The target is translation initiation factor 1A 2.

Target sequence: MSDESGRRNLRMPNDDEVFAVVKRHDGGNHVTLQCEDGKERMGRIPGRMKYRTWINEGDVVLAEPWDWQDEKANVEWRYSDQDADQLREEGHIE

Starting nanobody, numbered sequentially along the chain: DVQLVESGGGLVQPGGSLRLSCAASGFTISRYTLGWFRQAPGKEREFIGAIRWSSGRLYYAVSEKGRFTISRDNSKNTLYLQMNSLRPEDTAVYYCAAWRLRAGSGGGGLYLYWGQGTLVTVSS

The predicted pose of the binder on its target:
Amino acid sequence: MSDESGRRNLRMPNDDEVFAVVKRHDGGNHVTLQCEDGKERMGRIPGRMKYRTWINEGDVVLAEPWDWQDEKANVEWRYSDQDADQLREEGHIE
Amino acid sequence: DVQLVESGGGLVQPGGSLRLSCAASGFTISRYTLGWFRQAPGKEREFIGAIRWSSGRLYYAVSEKGRFTISRDNSKNTLYLQMNSLRPEDTAVYYCAAWRLRAGSGGGGLYLYWGQGTLVTVSS
Repeated sequence: MSDESGRRNLRMPNDDEVFAVVKRHDGGNHVTLQCEDGKERMGRIPGRMKYRTWINEGDVVLAEPWDWQDEKANVEWRYSDQDADQLREEGHIE
Repeated sequence: DVQLVESGGGLVQPGGSLRLSCAASGFTISRYTLGWFRQAPGKEREFIGAIRWSSGRLYYAVSEKGRFTISRDNSKNTLYLQMNSLRPEDTAVYYCAAWRLRAGSGGGGLYLYWGQGTLVTVSS
């Protein structure tokens, strides 16, 4: 469903998710995330994503912090460059 | 440029309450997350909590014990920290901060700005 301007419906974080940016790729299925709550976390790229999505430094993602280890998070969604541009235009990130 | 000015610090007895303010100016506040940190003598700066200004979404440190409440006044561009049931270990310089995510080819990170801090002393 697109809005009147032709913009896409952006996935927004639920209560368990935060916006984050990838600071660096740590190899394998791990990334260092700068999260919008100010915390830096070790992000895990789940198996369902690693064969369909390439995650690069500077990418905007949604992260779900672990309940018992707040320093870690699962990467739940990667925004395309187009959708990241829309996030910027709407003021959700830089 | 971004300016953050904390106020409301002072001397308070154990069990008391104090409300800190952070007046923000020089930027489009709705694009930022604003929050509170503290630094006790000899310790690292500690995150307390924050609010994403546009949505009002709150973030508290996992270690936060529910004695502190973050709020804002949109009409005054002012962030608040309400501190209740204060203890001597809450003695610290309290800092306001404002940040937004930095994405793109230079790698991920934050644009992050700090206030000058306000001293809170909890003592008999």

Every structure and effect described here is a computed prediction, and none is confirmed by experiment.

Swapping the binder's T to R at position 33 and L to R at position 101 is predicted to destabilize the complex severely. T33, in CDR1, only grazes the target's E36, whereas L101, in CDR3, nestles among the target's F19, A20, V21, Q34, C35, E36 and I93 and makes a backbone-to-backbone hydrogen bond with E94. The variant cannot be placed reliably on the target. A charge in that largely nonpolar pocket is the likelier cause, though the two swaps are not separated.

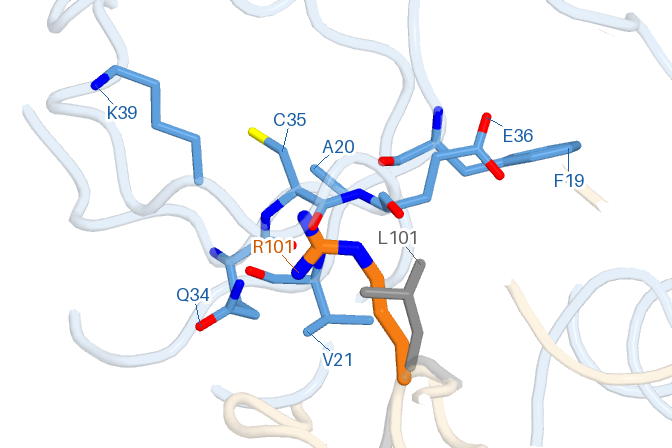
L to R at position 101, overlaid on the earlier pose near target F19, V21 and E36, with the old side chain gray, the new one orange and target residues blue. Here and below, any dashes link polar atoms that lie close in one sampled model; a bond that most other predictions lack is treated as absent in the text.

R to K at position 52, in CDR2, is expected to enhance affinity. The arginine donates a hydrogen bond to the backbone of the target's G91; the lysine instead lies against the target's E36 and forms a salt bridge with it. The binder's R31 also settles against G91. The shorter side chain seems to put its positive charge where the glutamate can pair with it. This variant becomes the parent sequence, on which further swaps are made.

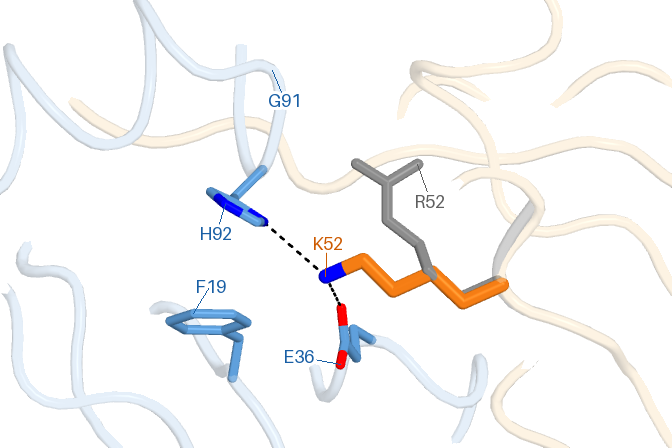
R to K at position 52, with target F19, E36, G91 and H92.

A variant with Y to H at position 59 and G to W at position 108 is expected to be a much weaker binder. In the parent sequence, Y59 of CDR2 touches the target's V18, E36 and D37 and hydrogen-bonds to E36, while G108 of CDR3 pairs its backbone with that of target V22. No dependable binding arrangement emerges. Histidine may lack the reach of tyrosine, or tryptophan may crowd the paired backbones.

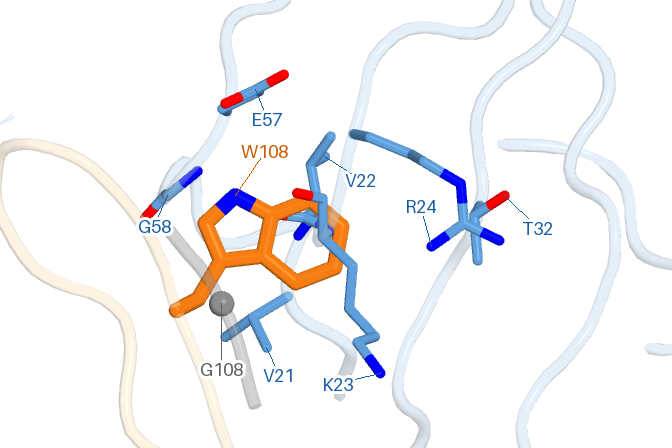
G to W at position 108, overlaid on the parent's pose near target V22, K23 and E57.

A to L at position 103, in CDR3, is computed to be strongly unfavorable. Alanine touches the target's V21, and leucine extends to V60 and I93 as well. Although the binder's K52 gains a hydrogen bond to the backbone of target H92, its L101 loses V21 and its R31 loses R88 and G91. The extra bulk probably displaces neighbors that already fit, so a new hydrophobic contact has to be weighed against losses elsewhere.

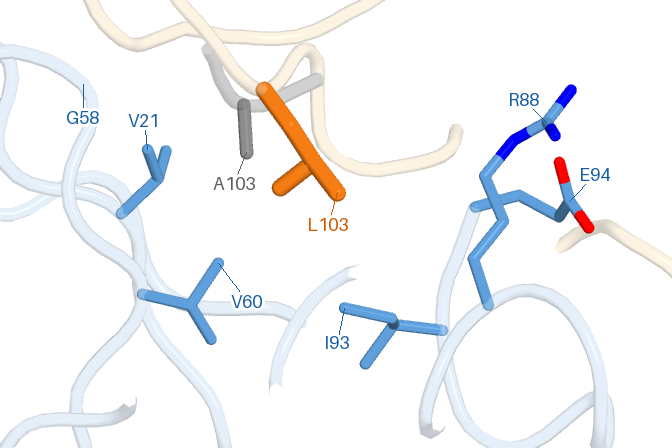
A to L at position 103, with target V21, V60 and I93.

Together, T to V at position 33 and R to I at position 102 are predicted to stabilize the complex. Both old residues make only glancing contact. Now V33 rests against the target's E36, and I102, in CDR3, against the target's E94. Glutamate has a nonpolar stem beneath its charged tip, which may suit these branched side chains. Neither swap can be credited alone, and both enter the parent sequence.

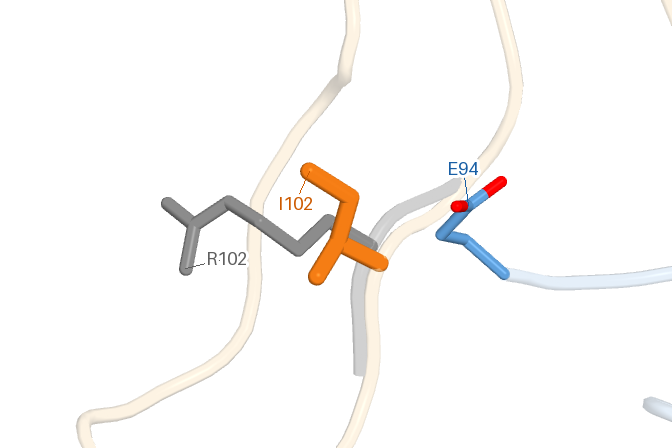
R to I at position 102, with target E94.

L to V at position 101 is expected to reduce affinity sharply. Valine keeps the backbone hydrogen bond to the target's E94 but no longer reaches F19, A20 or C35. Hydrogen bonds from binder K52 to target H92 and from binder R100 to target I93 also disappear. Since valine is nonpolar too, this single swap suggests that the pocket needs the length of leucine.

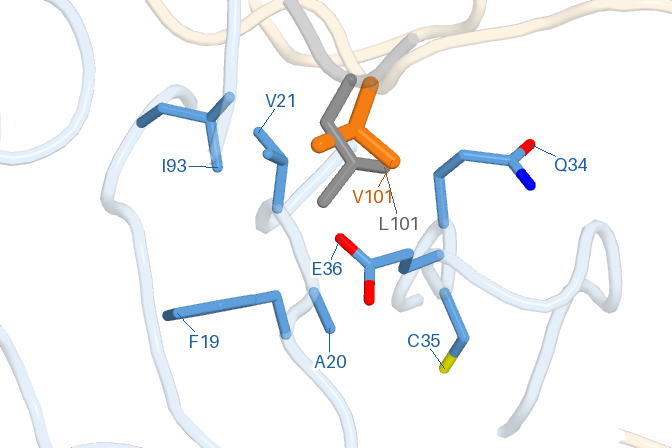
L to V at position 101, with target F19, A20, V21, C35 and I93.

Combining R to K at position 100 with L to K at position 101 is computed to be highly unfavorable. In the parent sequence, R100 of CDR3 hydrogen-bonds to the backbone of target I93 and forms a salt bridge with E94. The variant has no trustworthy placement. Position 100 keeps its charge, so suspicion falls mainly on the cost of burying a lysine in the leucine's pocket.

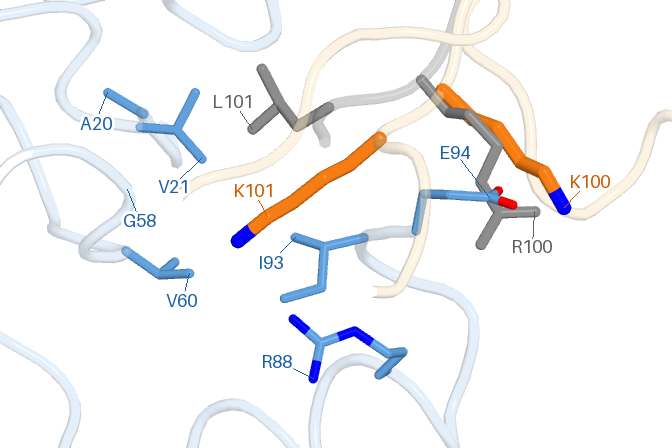
R to K at position 100 and L to K at position 101, overlaid on the parent's pose near target V21, I93 and E94.

With R to Y at position 100 and G to T at position 107, the nanobody is expected to be a weaker binder. Tyrosine still leans on the target's E94 but gives up the salt bridge and the hydrogen bond to I93. G107, in CDR3, skims the target around V22 and E57, while threonine finds no lasting contact. The binder's R31 gains a salt bridge to E94, but its L101 loses C35 and I93, which may outweigh that gain.

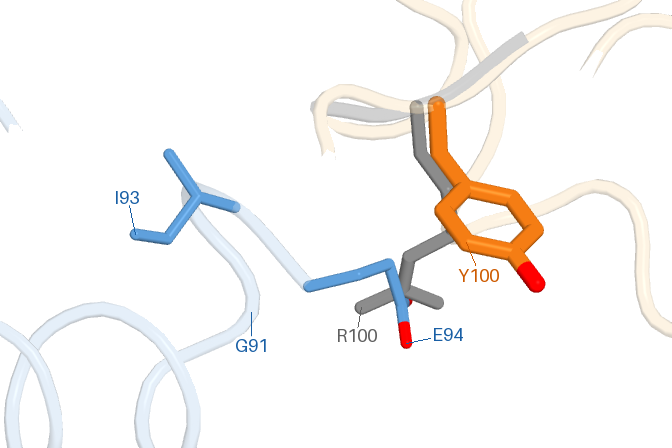
R to Y at position 100, with target G91, I93 and E94.

Y to I at position 59 is predicted to destabilize the complex greatly. Tyrosine lies against the target's V18 and D37 and hydrogen-bonds to E36; with isoleucine, the binder's position becomes uncertain. A short aliphatic side chain offers neither the ring nor the hydroxyl, and this site probably depends on one or both.

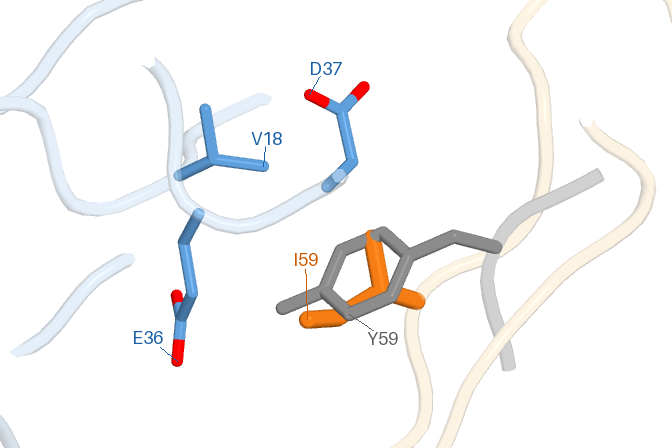
Y to I at position 59, with target V18, E36 and D37.

Changing R to Y at position 57, in CDR2, is expected to reduce affinity. Arginine hydrogen-bonds to the backbone of the target's D15 and E17, whereas tyrosine merely brushes D15. The bond from binder K52 to target H92 is lost as well. A flexible side chain with several hydrogen-bond donors seems better matched to backbone carbonyls than a rigid ring with a lone hydroxyl.

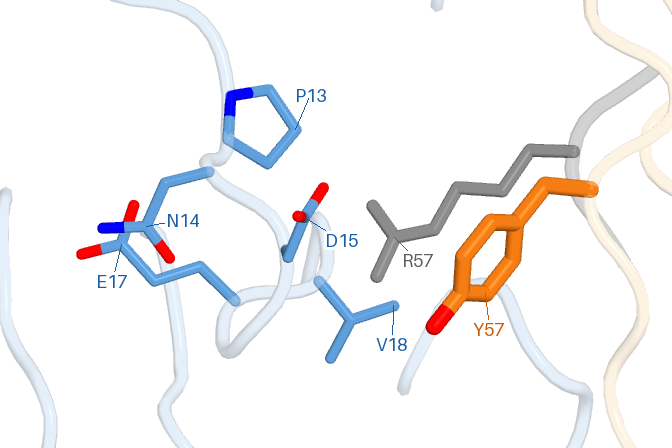
R to Y at position 57, with target N14, D15 and E17.

R to W at position 100 is computed to be unfavorable. Tryptophan preserves the hydrogen bond to the backbone of target I93 and lies against I93 and E94, but cannot form the salt bridge. Elsewhere, binder K52 loses its bond to H92 and binder L101 loses C35. The cost could come from the missing charge or from a bulky ring nudging the interface.

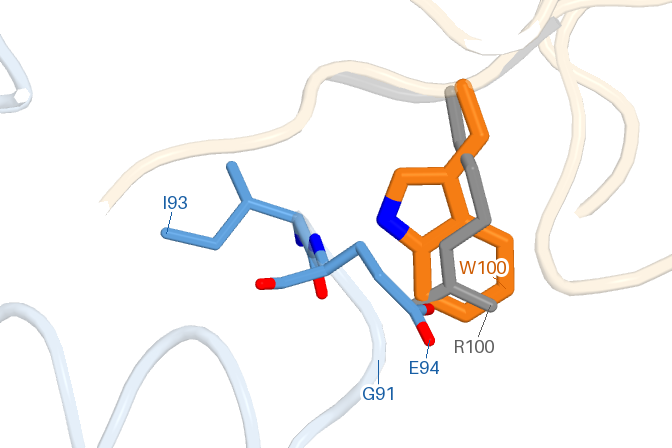
R to W at position 100, with target G91, I93 and E94.

The variant carrying L to H at position 101 is expected to be a far weaker binder. Leucine's seat among the target's F19, V21 and I93 gives way to a complex with no well-defined geometry. Histidine is roughly similar in size but flat and polar, which suggests that the pocket selects for shape and hydrophobicity as well as length.

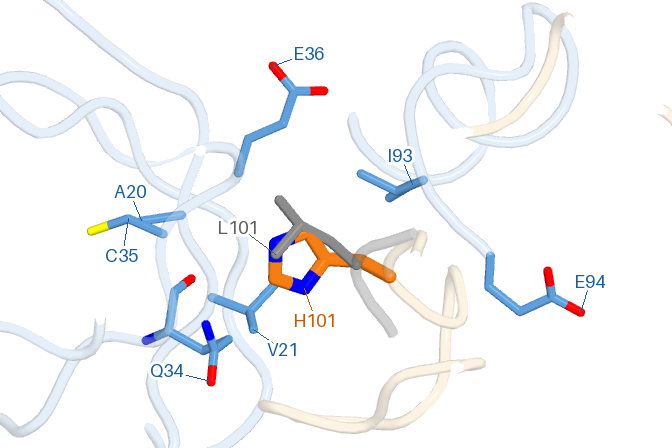
L to H at position 101, overlaid on the parent's pose near target A20, V21 and I93.

Swapping I to D at position 102 and G to A at position 104 is predicted to destabilize the complex markedly. Aspartate leaves the target's E94, plausibly repelled by its like charge, and only grazes V21. Alanine loses glycine's backbone hydrogen bond with target G58, and the one between binder G108 and target V22 goes too. CDR3 may need a backbone shape that glycine adopts easily, although either swap could be responsible.

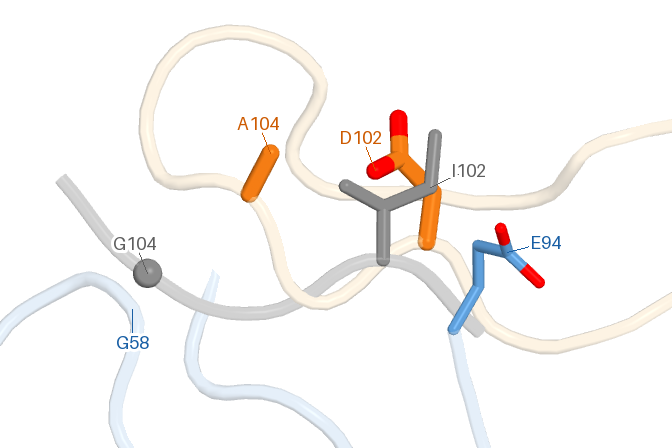
I to D at position 102 and G to A at position 104, with target G58 and E94.

A to V at position 103, paired with G to I at position 109, is expected to reduce affinity substantially. Both small CDR3 residues touch the target only lightly. Valine now presses against target V21, V60 and I93, and isoleucine against Q34 and G38. Meanwhile, binder R100 loses its hydrogen bond to I93, binder L101 loses C35, and the bond from binder K52 shifts to the backbone of H92. As with leucine at 103, added bulk appears to disturb the surrounding fit.

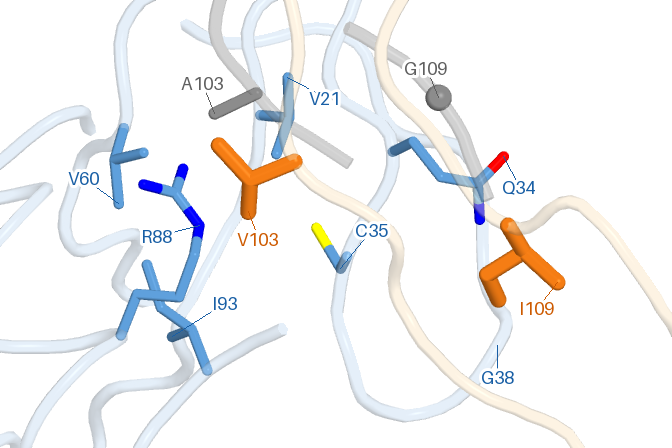
A to V at position 103 and G to I at position 109, with target V21, Q34, G38, V60 and I93.

The pairing of L to K at position 101 with G to Q at position 109 is computed to be very unfavorable. L101 fills its pocket in the parent sequence, and G109 passes close to target V21 and Q34. The variant's placement is too uncertain to read new contacts from. The result fits the pocket's apparent dislike of charge, though the glutamine may contribute.

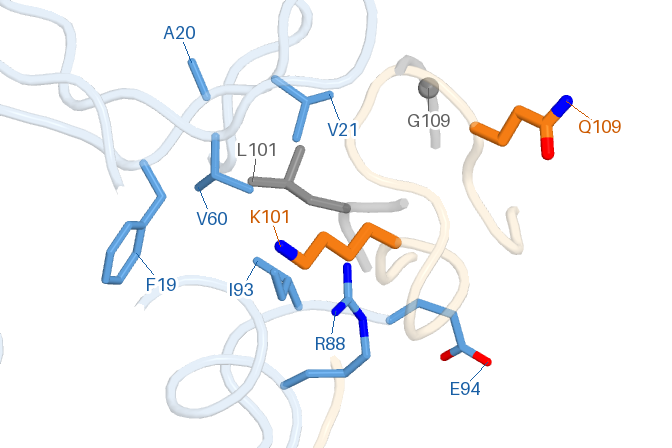
L to K at position 101 and G to Q at position 109, overlaid on the parent's pose near target F19, V21 and I93.

K to L at position 52 and L to A at position 101 give what is expected to be a much weaker binder. Leucine cannot reproduce lysine's salt bridge to target E36 or its hydrogen bond to H92, and alanine would leave most of the pocket at 101 empty. No convincing bound arrangement is found, and either loss might account for that.

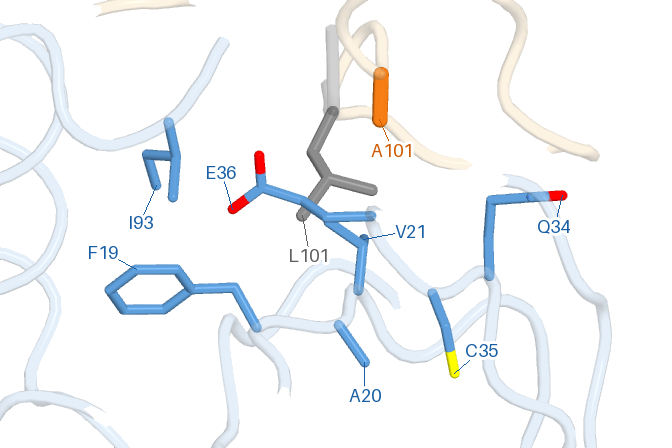
L to A at position 101, with target F19, A20, V21 and I93.

On its own, K to Y at position 52 is predicted to destabilize the complex severely. The lysine links the target's E36 and H92, while the tyrosine variant has no reliable position on the target. A large neutral ring probably both removes the charge pairing and crowds the site.

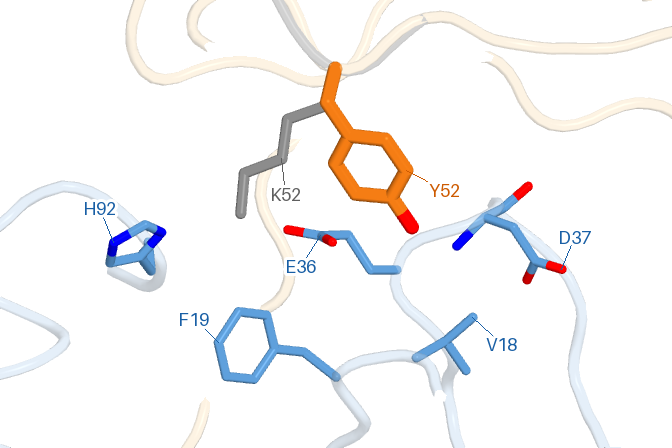
K to Y at position 52, overlaid on the parent's pose near target F19, E36 and H92.

Y to S at position 111, in CDR3, is expected to enhance affinity. The tyrosine touches the target's E94 in the starting design but has no persistent contact in the parent sequence. Serine hydrogen-bonds to E94, while binder R100 loses its salt bridge to that residue. A compact hydroxyl seems to suit this spot, and that salt bridge appears dispensable here. The swap is kept.

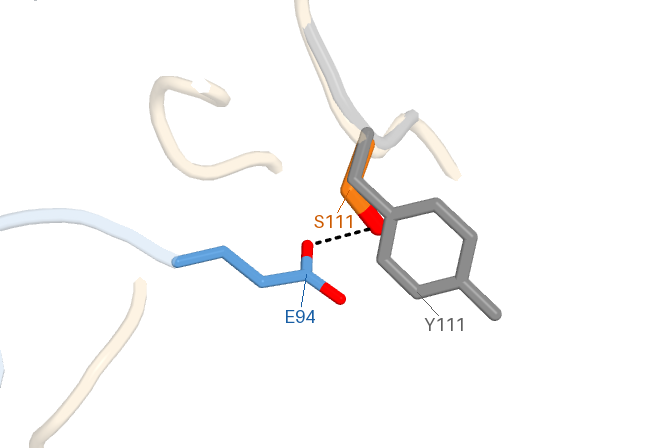
Y to S at position 111, with target E94.

The best design overall combines T to V at position 33, R to K at position 52, R to I at position 102 and Y to S at position 111. It is expected to be a far stronger binder than the starting nanobody, and its interface is predicted with confidence.

Final sequence: DVQLVESGGGLVQPGGSLRLSCAASGFTISRYVLGWFRQAPGKEREFIGAIKWSSGRLYYAVSEKGRFTISRDNSKNTLYLQMNSLRPEDTAVYYCAAWRLIAGSGGGGLSLYWGQGTLVTVSS

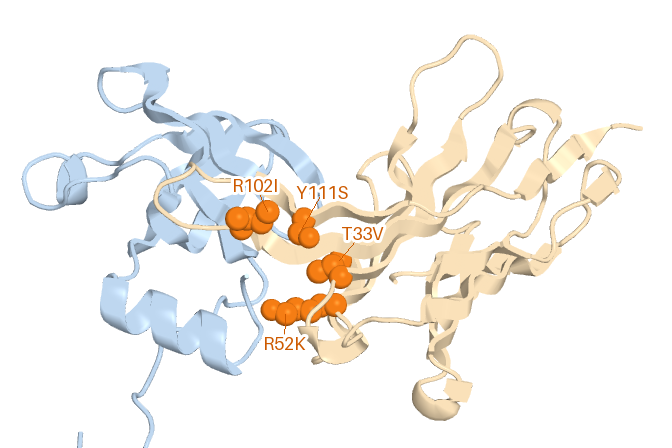
The whole final complex, with the target pale blue, the binder pale orange and the side chains that differ from the start as orange spheres.

Against this target, the predictions favor a binder anchored by leucine at 101, in the pocket lined by the target's F19, A20, V21 and I93. Every variant with a smaller, polar or charged residue there fares much worse. In CDR2, they favor lysine at 52 to pair with target E36, tyrosine at 59 to reach E36 and D37, and arginine at 57 for the backbone of D15 and E17. Around the target's E94, the preferred set is arginine at 100, serine at 111 and isoleucine at 102, the last supported only jointly with valine at 33. The binder's V62, W99 and L110 also contact the target, but their preferences are untested.

The predictions also favor keeping alanine at 103 and the glycines of CDR3, especially 104 and 108, whose backbones bond to the target, although the glycines are changed only in paired swaps. They argue against aromatic rings at 52, 57 and 100, probably against an acid at 102, and against bulk that gains contacts for one residue while unsettling L101.